# Mutating a nanobody against LYRM7

The target was Complex III assembly factor LYRM7 from Phlebotominae, with this sequence: MSATKLNVLQIFKKLHRTSHGVFRNDSHALSAVRMKINEEFRKNSGCKDAEEIQKLIKLAEEVETELRTSVVQAKIIK

The starting binder was a nanobody, numbered sequentially along its chain: EVQLVESGGGLVQAGGSLRLSCVASGIRVFINKLAWYRQPPGNERDWVATIDLFLPKYADSVKGRFTVSRDNAKNTLYLQMNSLEPEDTATYYCWDEDNKIWGQGTLVTVSS

Computed backbone of the complex, before any changes:
């Protein structure tokens, strides 16, 4: 499953890159988001079911899109 | 100060749908671990659904019928409830797990 493992690594890195861009001026939020990304991927690092891994990849891609497109627009809530 | 304010409850016939809203302040709905609970009349609060950054989770009784989502522009958590049954009648509460804060609740009544 090297292609699946590569895709997991790619979305993991993309989430971190996008988070850094969105929260560059909010170190507390950035720290919180990074921690949650790392924990989620760590929790699922032992998953071997290819169908479940693909669902998790798609979910992570959706979160990255949400972060890039909607959180930036609302980054200053208060 | 963290506040959660639910709305969207009301009377709906069995088989119908409702969308509940939980407007948050003092937190970001994208980041915080948030949940929906419900309290049927005369009963304890029961867990319905949780959303963290990634994976939503649902109680077995609502899985496939209810969907949690967030609207980051409005800093709002939603609960879309479909195929409603009389047993879904309850006051629905928004919960912030990270700050241990409840909303005030919104009443949903499902008639047969």
């Amino acid at each position: 499953m090297s292609a699946t493992k590569l895709n997991v690594l790619q979305i993991f890195k993309k989430l971190h890159r996008t988070s850094h861009g969105v929260f560059r001026n909010d170190s507390h939020a950035l720290s919180a988001v990074r921690m949650k990304i790392n924990e989620e991927f760590r929790k699922n690092s032992g998953c071997k079911d290819a169908e479940e891994i693909q669902k998790l990849i798609k979910l992570a891609e959706e979160v990255e899109t949400e972060l890039r497109t909607s959180v930036v627009q609302a980054k200053i809530i208060k | 100060e963290v506040q959660l304010v639910e709305s969207g409850g009301g009377l709906v016939q069995a088989g119908g749908s409702l969308r509940l809203s939980c407007v948050a302040s003092g937190i970001r709905v994208f980041i915080n671990k948030l949940a929906w609970y419900r309290q049927p009349p005369g009963n304890e609060r029961d867990w319905v659904a949780t959303i963290d950054l990634f994976l939503p989770k649902y109680a077995d009784s609502v899985k496939g019928r209810f969907t949690v989502s967030r609207d980051n522009a409005k800093n709002t958590l939603y609960l879309q409830m479909n195929s409603l049954e009389p047993e879904d009648t309850a006051t629905y509460y928004c919960w912030d797990e990270d700050n241990k804060i409840w909303g005030q609740g919104t009443l949903v009544t499902v008639s047969s």

All structures and effects on binding described here came from computational prediction, not from laboratory measurement.

## Step 1: p.Gly26Lys/p.Phe30Ser/p.Leu53Ile

These binder mutations were predicted to destabilize the complex greatly against the starting design, the initial reference. Phe30 in CDR1 had rested on target Val63, Glu66, Leu67 and Val71, and Leu53 in CDR2 on target Lys36 and Val63; Gly26 in CDR1 had no steady partner. The variant could not be placed reliably, perhaps because small, polar serine left a largely nonpolar patch uncovered.

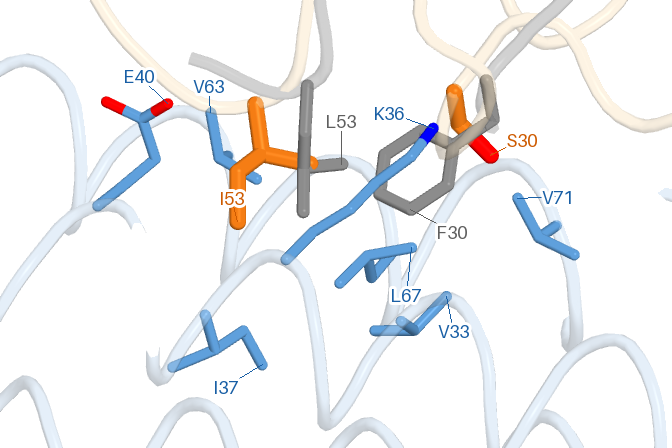
Binder p.Leu53Ile and p.Phe30Ser near target Lys36, Val63 and Leu67, with old side chains gray, new ones orange and target residues blue. Only one of the repeated predictions is pictured each time, with dashes for its possible hydrogen bonds; a bond that most other predictions lack is treated as absent in the text.

## Step 2: p.Gly26Pro/p.Phe30Ser/p.Leu55Ile

Predicted binding was much weaker, and no dependable pose emerged. Leu55 in CDR2 had touched target Leu59, and isoleucine preserved its nonpolar character. Serine at binder position 30 was the shared suspect with step 1, although proline could also have constrained CDR1.

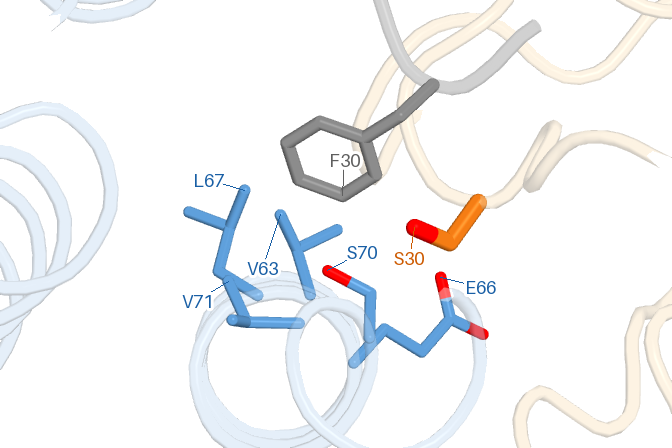
Binder p.Phe30Ser beside target Val63, Glu66, Leu67 and Val71.

## Step 3: p.Phe30Ile/p.Pro56Lys

This variant was predicted to bind more tightly and became the reference. Ile30 kept target Glu66 and Leu67, gave up Val63 and Val71, and reached Phe23. Unlike serine, it still offered a hydrocarbon surface to these helices. Neither residue at CDR2 position 56 steadily touched the target, and binder Phe54 and framework Asn72 lost some interactions, so the contacts did not fully explain the gain.

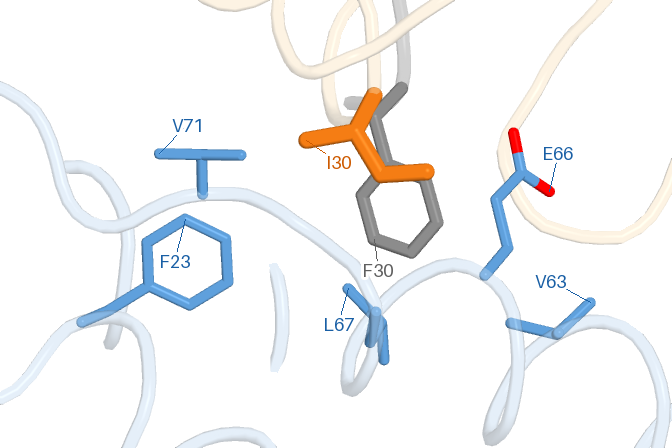
Binder p.Phe30Ile among target Phe23, Glu66 and Leu67.

## Step 4: p.Gly26Lys/p.Asp52Glu/p.Phe54Met

A large destabilization of the complex was predicted, with a shifted pose. In CDR2, Phe54 had lain against target Leu15, Ile37, Glu40, Leu59 and Val63; Met54 touched Glu40, Leu59 and Ala60. Glu52 kept the salt bridge from Asp52 to target Lys36 but approached the like-charged Glu40, while binder Lys26 found no partner. Poorer packing and repulsion may both have contributed.

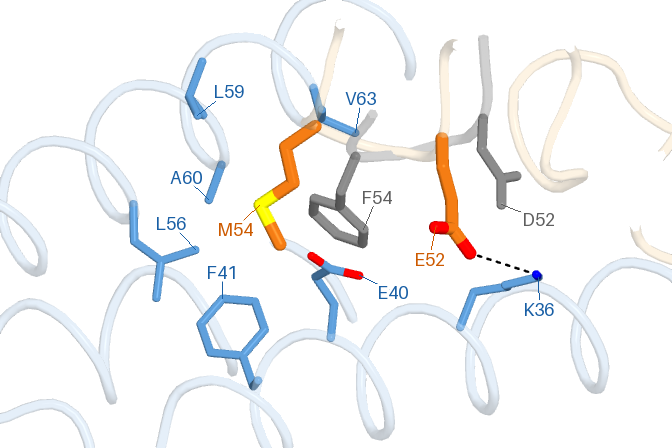
Binder p.Phe54Met and p.Asp52Glu near target Lys36, Glu40 and Leu59.

## Step 5: p.Leu53Phe/p.Phe54Tyr/p.Asp98Gly

The nanobody was predicted to bind far more weakly. Tyr54 hydrogen-bonded to target Asn44 but left Leu15, Ile37 and Val63, while Phe53 added target Ile37 and Glu40. In CDR3, Gly98 lost a marginal contact with target Lys36. The pose moved, and binder Arg28 lost target Phe23 and Asp26. The new hydrogen bond apparently did not repay this rearrangement.

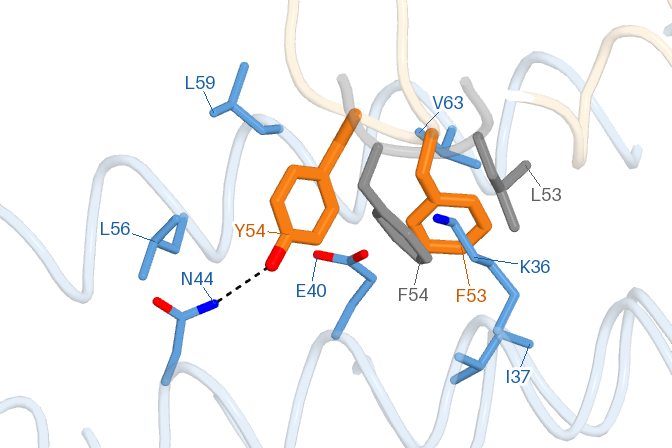
Binder p.Phe54Tyr and p.Leu53Phe near target Ile37, Glu40 and Asn44.

## Step 6: p.Arg28Tyr/p.Lys33Thr/p.Glu97Asp

Together these mutations were predicted to stabilize the complex, and they were carried forward in a new reference. In CDR1, Arg28 had touched target Phe23 and formed a salt bridge with Asp26. Tyr28 packed against Phe23, Asp26 and Ala29 and hydrogen-bonded to Asp26, combining a broad ring with a polar tip.

Nearby, binder Lys33 had only grazed target Lys36, whereas Thr33 hydrogen-bonded to it, plausibly also relieving repulsion between positive charges. CDR3 position 97 remained without steady contact. Binder Phe54 gained target Phe41 and Ala60, although Asp52 lost its bridge to target Lys36. No single mutation could be credited.

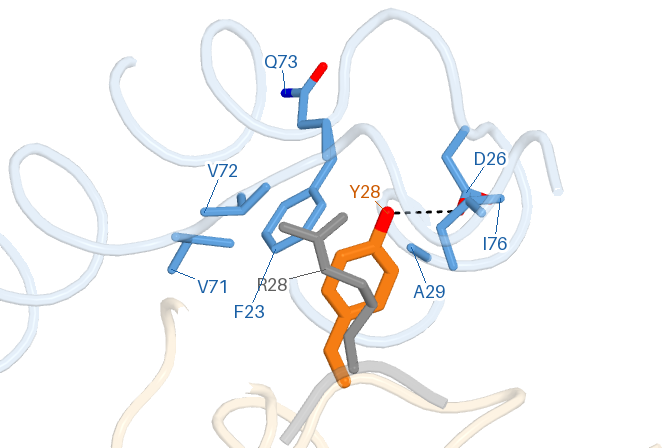
Binder p.Arg28Tyr beside target Phe23, Asp26 and Ala29.

## Step 7: p.Ile30Met/p.Phe54Met/p.Asp98Ser

Much weaker binding was predicted. Met54 lost target Ile37 and Leu59, Met30 lost target Val71, and Ser98 dropped the salt bridge that Asp98 made with target Lys36 in the reference. Binder Asp52 regained that lysine, seemingly without compensating. Flexible methionine may have filled the space at position 54 less well than a rigid ring.

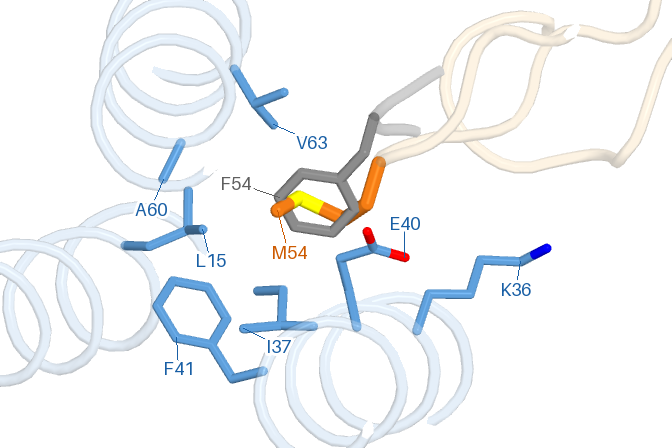
Binder p.Phe54Met among target Leu15, Ile37, Phe41 and Val63.

## Step 8: p.Tyr28Arg/p.Leu53Ile/p.Leu55His

Predicted stability was essentially unchanged, and the reference was retained. Arg28 restored the salt bridge to target Asp26 but lacked Ala29. Ile53 touched target Val63 as leucine had, and His55 exchanged target Leu59 for packing and a hydrogen bond with Glu40. Each replacement thus had a suitable partner, though gains and losses might have cancelled.

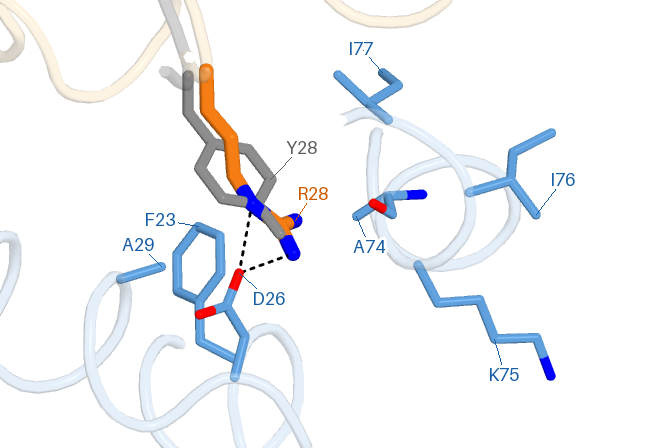
Binder p.Tyr28Arg beside target Phe23, Asp26 and Ala29.

## Step 9: p.Asn32Tyr/p.Leu53Gly/p.Asp98Asn

The combination was predicted to destabilize the complex severely and left the pose uncertain. Glycine removed the side chain that had met target Val63, and Asn98 removed a charge paired with target Lys36. Tyrosine added bulk in CDR1 where Asn32 had only brushed that lysine. Any of these could have been responsible.

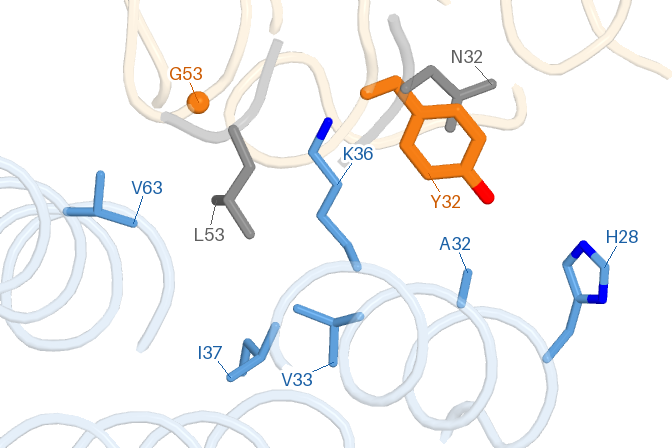
Binder p.Leu53Gly and p.Asn32Tyr near target Ala32, Lys36 and Val63.

## Step 10: p.Tyr28Leu/p.Ile30Val/p.Phe54Asn

This variant was predicted to bind much more weakly, with no trustworthy placement. Leucine could not reproduce the hydrogen bond from Tyr28 to target Asp26, and valine shortened the side chain facing target Leu67. Small, polar asparagine was probably a poor match for the mostly hydrophobic pocket around binder Phe54.

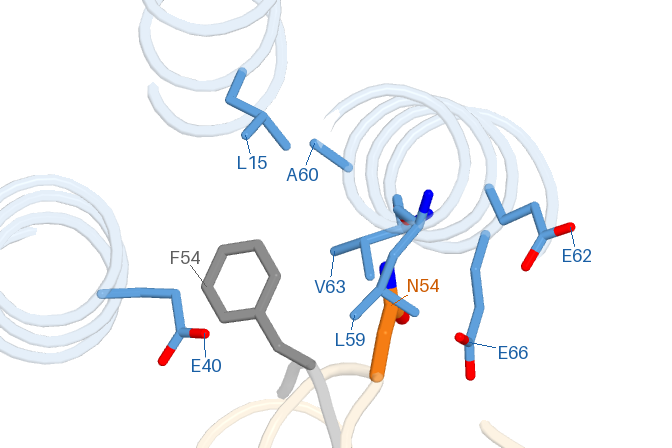
Binder p.Phe54Asn, laid onto the earlier design's pose, near target Leu15, Leu59 and Val63.

## Step 11: p.Leu53Tyr/p.Phe54Val/p.Leu55Trp

A steep fall in complex stability was predicted, and the pose was unresolved. Large rings replaced the CDR2 leucines that had met target Val63 and Leu59, while the residue between them shrank. Valine was nonpolar but probably too short to reach across the pocket from target Leu15 to Ala60.

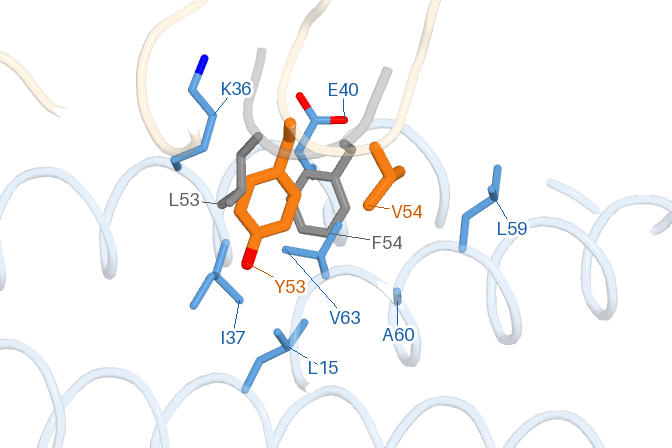
Binder p.Phe54Val and p.Leu53Tyr near target Leu15, Ile37 and Val63.

## Step 12: p.Tyr28Glu/p.Asn32Arg/p.Asp98Asn

These mutations were predicted to weaken binding greatly. Glu28 lost the tyrosine's contacts and brought a negative charge close to target Asp26. Arg32 merely skimmed target His28 and Lys36, and both Asn98 and Thr33 lost their bonds to that lysine, although binder Asp52 paired with it. Poor charge matching was a likely contributor.

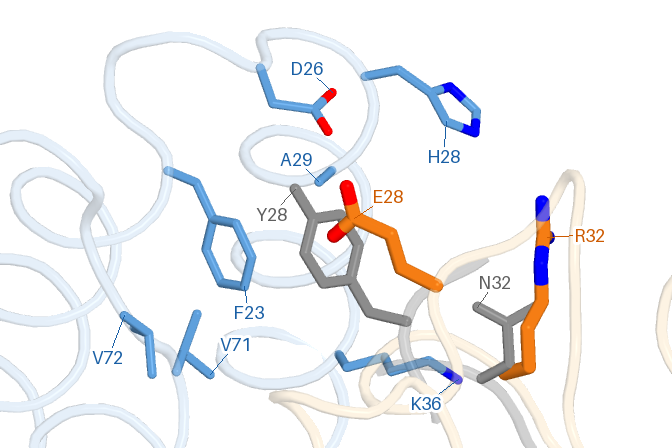
Binder p.Tyr28Glu and p.Asn32Arg near target Asp26, His28 and Lys36.

## Step 13: p.Leu53Tyr/p.Leu55Phe

The pair was predicted to destabilize the complex substantially. Tyr53 kept target Val63, added Val33 and Ile37, and hydrogen-bonded to Ser19; Phe55 added target Glu40 to Leu59. However, binder Phe54 lost target Val63, and Ile31 in CDR1 lost target Ala32. The larger flanking rings may have disturbed their neighbors' fit, so added contact need not mean better recognition.

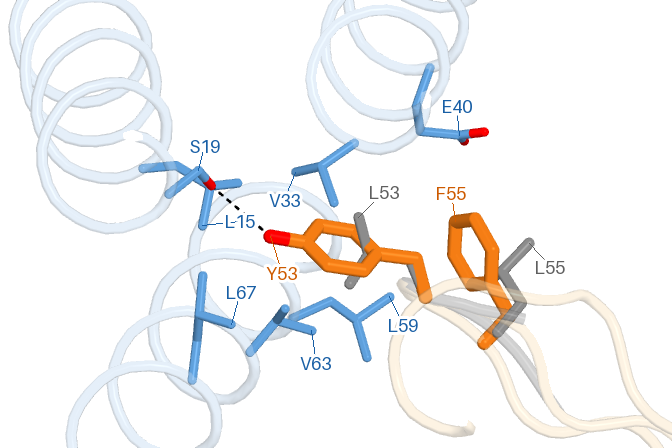
Binder p.Leu53Tyr and p.Leu55Phe near target Ser19, Val33, Glu40 and Leu59.

## Step 14: p.Tyr28Val/p.Ile31Trp

Binding was predicted to be far weaker, and no credible pose was found. Ile31 had nestled against target Phe23, Ala29, Ala32 and Val33, where tryptophan may have been too bulky. Val28 also lacked the reach and hydroxyl with which tyrosine had engaged target Asp26.

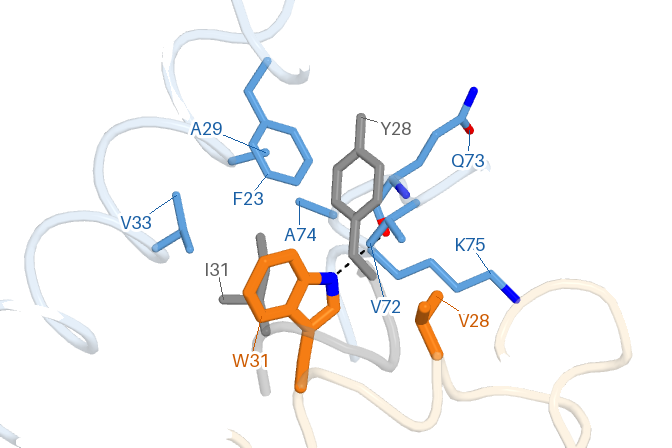
Binder p.Ile31Trp and p.Tyr28Val near target Phe23, Ala29 and Val33.

## Step 15: p.Tyr28Ser/p.Ile30Phe/p.Lys56Pro

Here the prediction was a strongly destabilized complex. Phe30 regained target Val63, and Pro56, like lysine, had no steady partner. Ser28 lost target Phe23, Asp26 and Ala29, suggesting that a hydroxyl without a long scaffold was insufficient. Binder Asp52 also approached the like-charged target Glu40. Because the step 3 mutations were reversed too, serine could not be blamed alone.

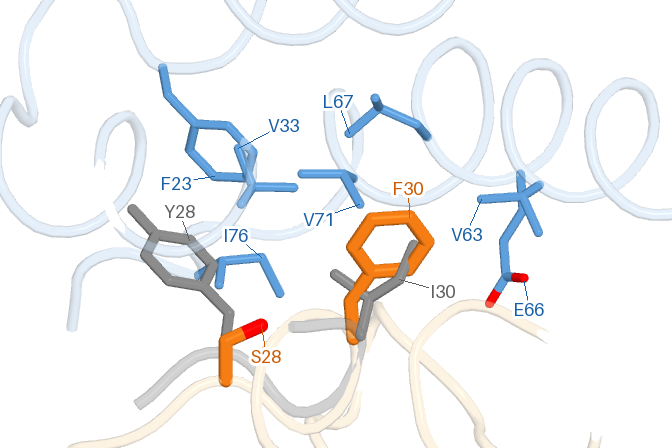
Binder p.Ile30Phe and p.Tyr28Ser near target Phe23, Val63 and Leu67.

## Step 16: p.Ile30Asp/p.Asn32Asp/p.Phe54Tyr

The variant was predicted to bind far more weakly and could not be confidently positioned. Asp30 put a negative charge where isoleucine had met target Glu66, Leu67 and Val71, probably an unfavorable setting. Asp32 added another charge at the interface edge, and Tyr54 added a hydroxyl that the mostly nonpolar pocket may not have accommodated.

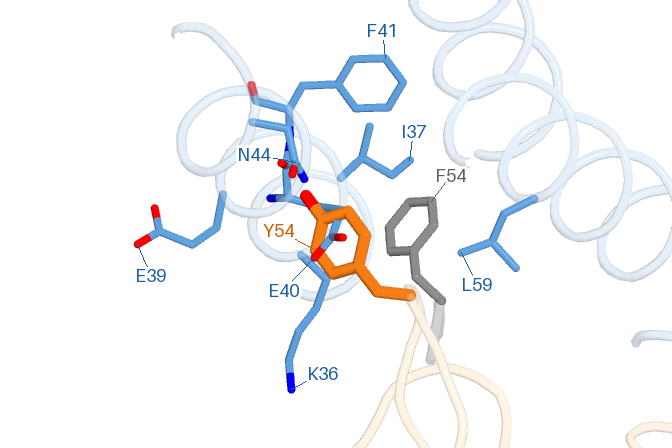
Binder p.Phe54Tyr, laid onto the earlier design's pose, near target Ile37, Glu40 and Phe41.

## Step 17: p.Ile30Val/p.Asp98Leu

These mutations were predicted to destabilize the complex, though less than in the preceding step. Val30 held target Leu67 and Val71 but lost Glu66. Leu98 gave up the salt bridge to target Lys36, which binder Asp52 took over, while Phe54 lost target Phe41 and Ala60. Looser packing may have outweighed the replacement bridge.

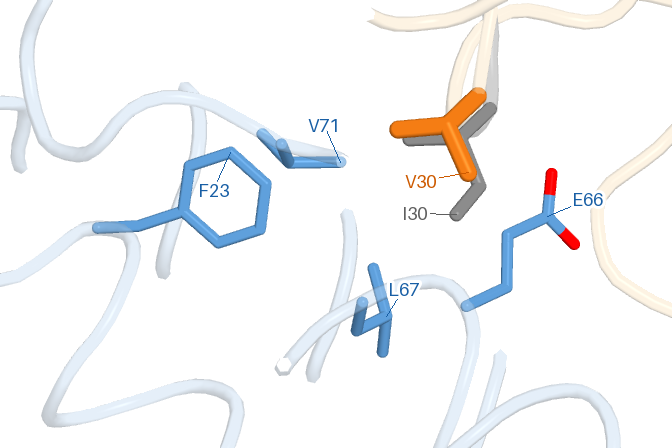
Binder p.Ile30Val beside target Glu66, Leu67 and Val71.

## Step 18: p.Tyr28Asn/p.Leu53Gly

Predicted binding weakened sharply, and the placement was unreliable. Asparagine offered hydrogen-bonding groups but little surface for target Phe23 and Ala29. Glycine removed the side chain facing target Val63 and may have made CDR2 too flexible.

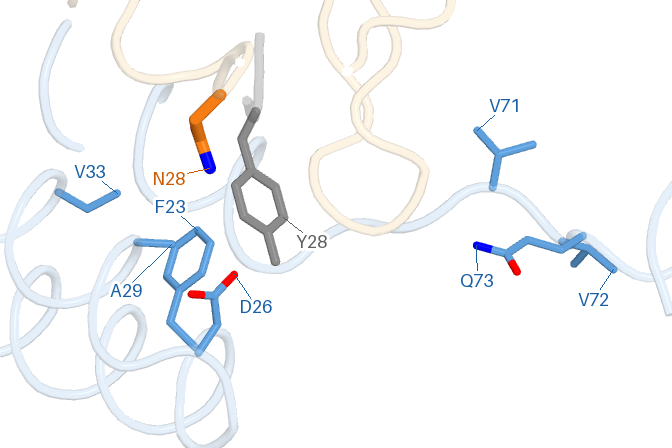
Binder p.Tyr28Asn near target Phe23, Asp26 and Ala29.

## Step 19: p.Leu53Tyr/p.Phe54Trp/p.Leu55Phe

This nanobody was predicted to bind more weakly than the reference. Trp54 retained the phenylalanine's partners and added target Lys36, hydrogen-bonding to its backbone. Tyr53 and Phe55 spread onto target Val33 and Glu40, respectively, but binder Thr33 lost its bond to target Lys36. The loss was smaller than in step 13, which differed only at position 54, suggesting that tryptophan helped between these flanking rings.

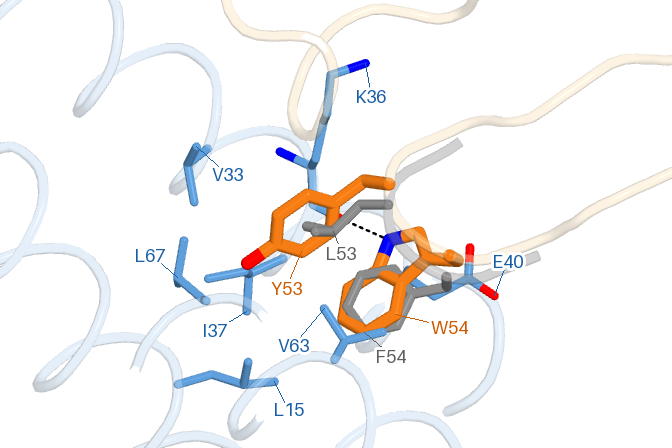
Binder p.Phe54Trp and p.Leu53Tyr near target Leu15, Lys36, Ile37 and Val63.

## The resulting design

The best design was the step 6 reference, carrying p.Arg28Tyr/p.Phe30Ile/p.Lys33Thr/p.Pro56Lys/p.Glu97Asp. It had a confidently modelled interface and was predicted to bind much more tightly than the starting nanobody.

Its sequence was: EVQLVESGGGLVQAGGSLRLSCVASGIYVIINTLAWYRQPPGNERDWVATIDLFLKKYADSVKGRFTVSRDNAKNTLYLQMNSLEPEDTATYYCWDDDNKIWGQGTLVTVSS

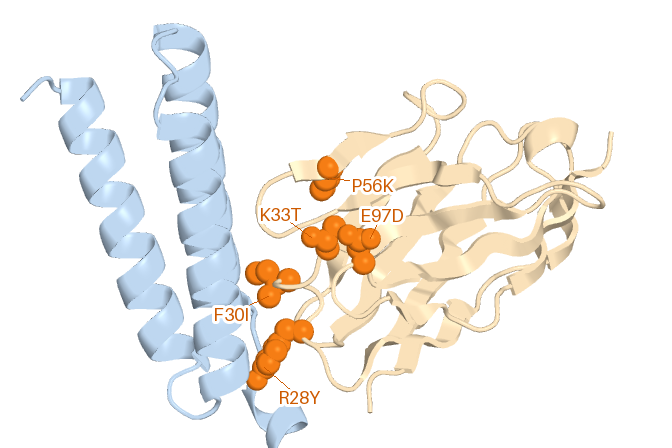
The whole final complex, with the target pale blue, the binder pale orange and side chains differing from the start as orange spheres.

## What the predictions favored

The predictions favored an aromatic anchor at binder position 54: phenylalanine in the pocket lined by target Leu15, Ile37, Phe41, Leu59, Ala60 and Val63. Tryptophan remained a possibility, untested alone. Beside it, leucine or isoleucine suited position 53, and leucine or histidine position 55.

In CDR1, the predictions favored tyrosine or arginine at 28, both able to cover target Phe23 and bond to Asp26, and isoleucine at 30 and 31 for the neighboring nonpolar patches. Target Lys36 was best served by binder Thr33 and Asp98. Framework Arg70 paired with target Glu66, and Asn72 hydrogen-bonded to target Glu66 and Ser70; neither was varied.

The predictions disfavored small or polar residues at binder positions 30 and 54, short side chains at 28, glycine or rings at 53, and acids approaching target Asp26 or Glu40. Since mutations always came in groups, these preferences remained inferences about individual positions.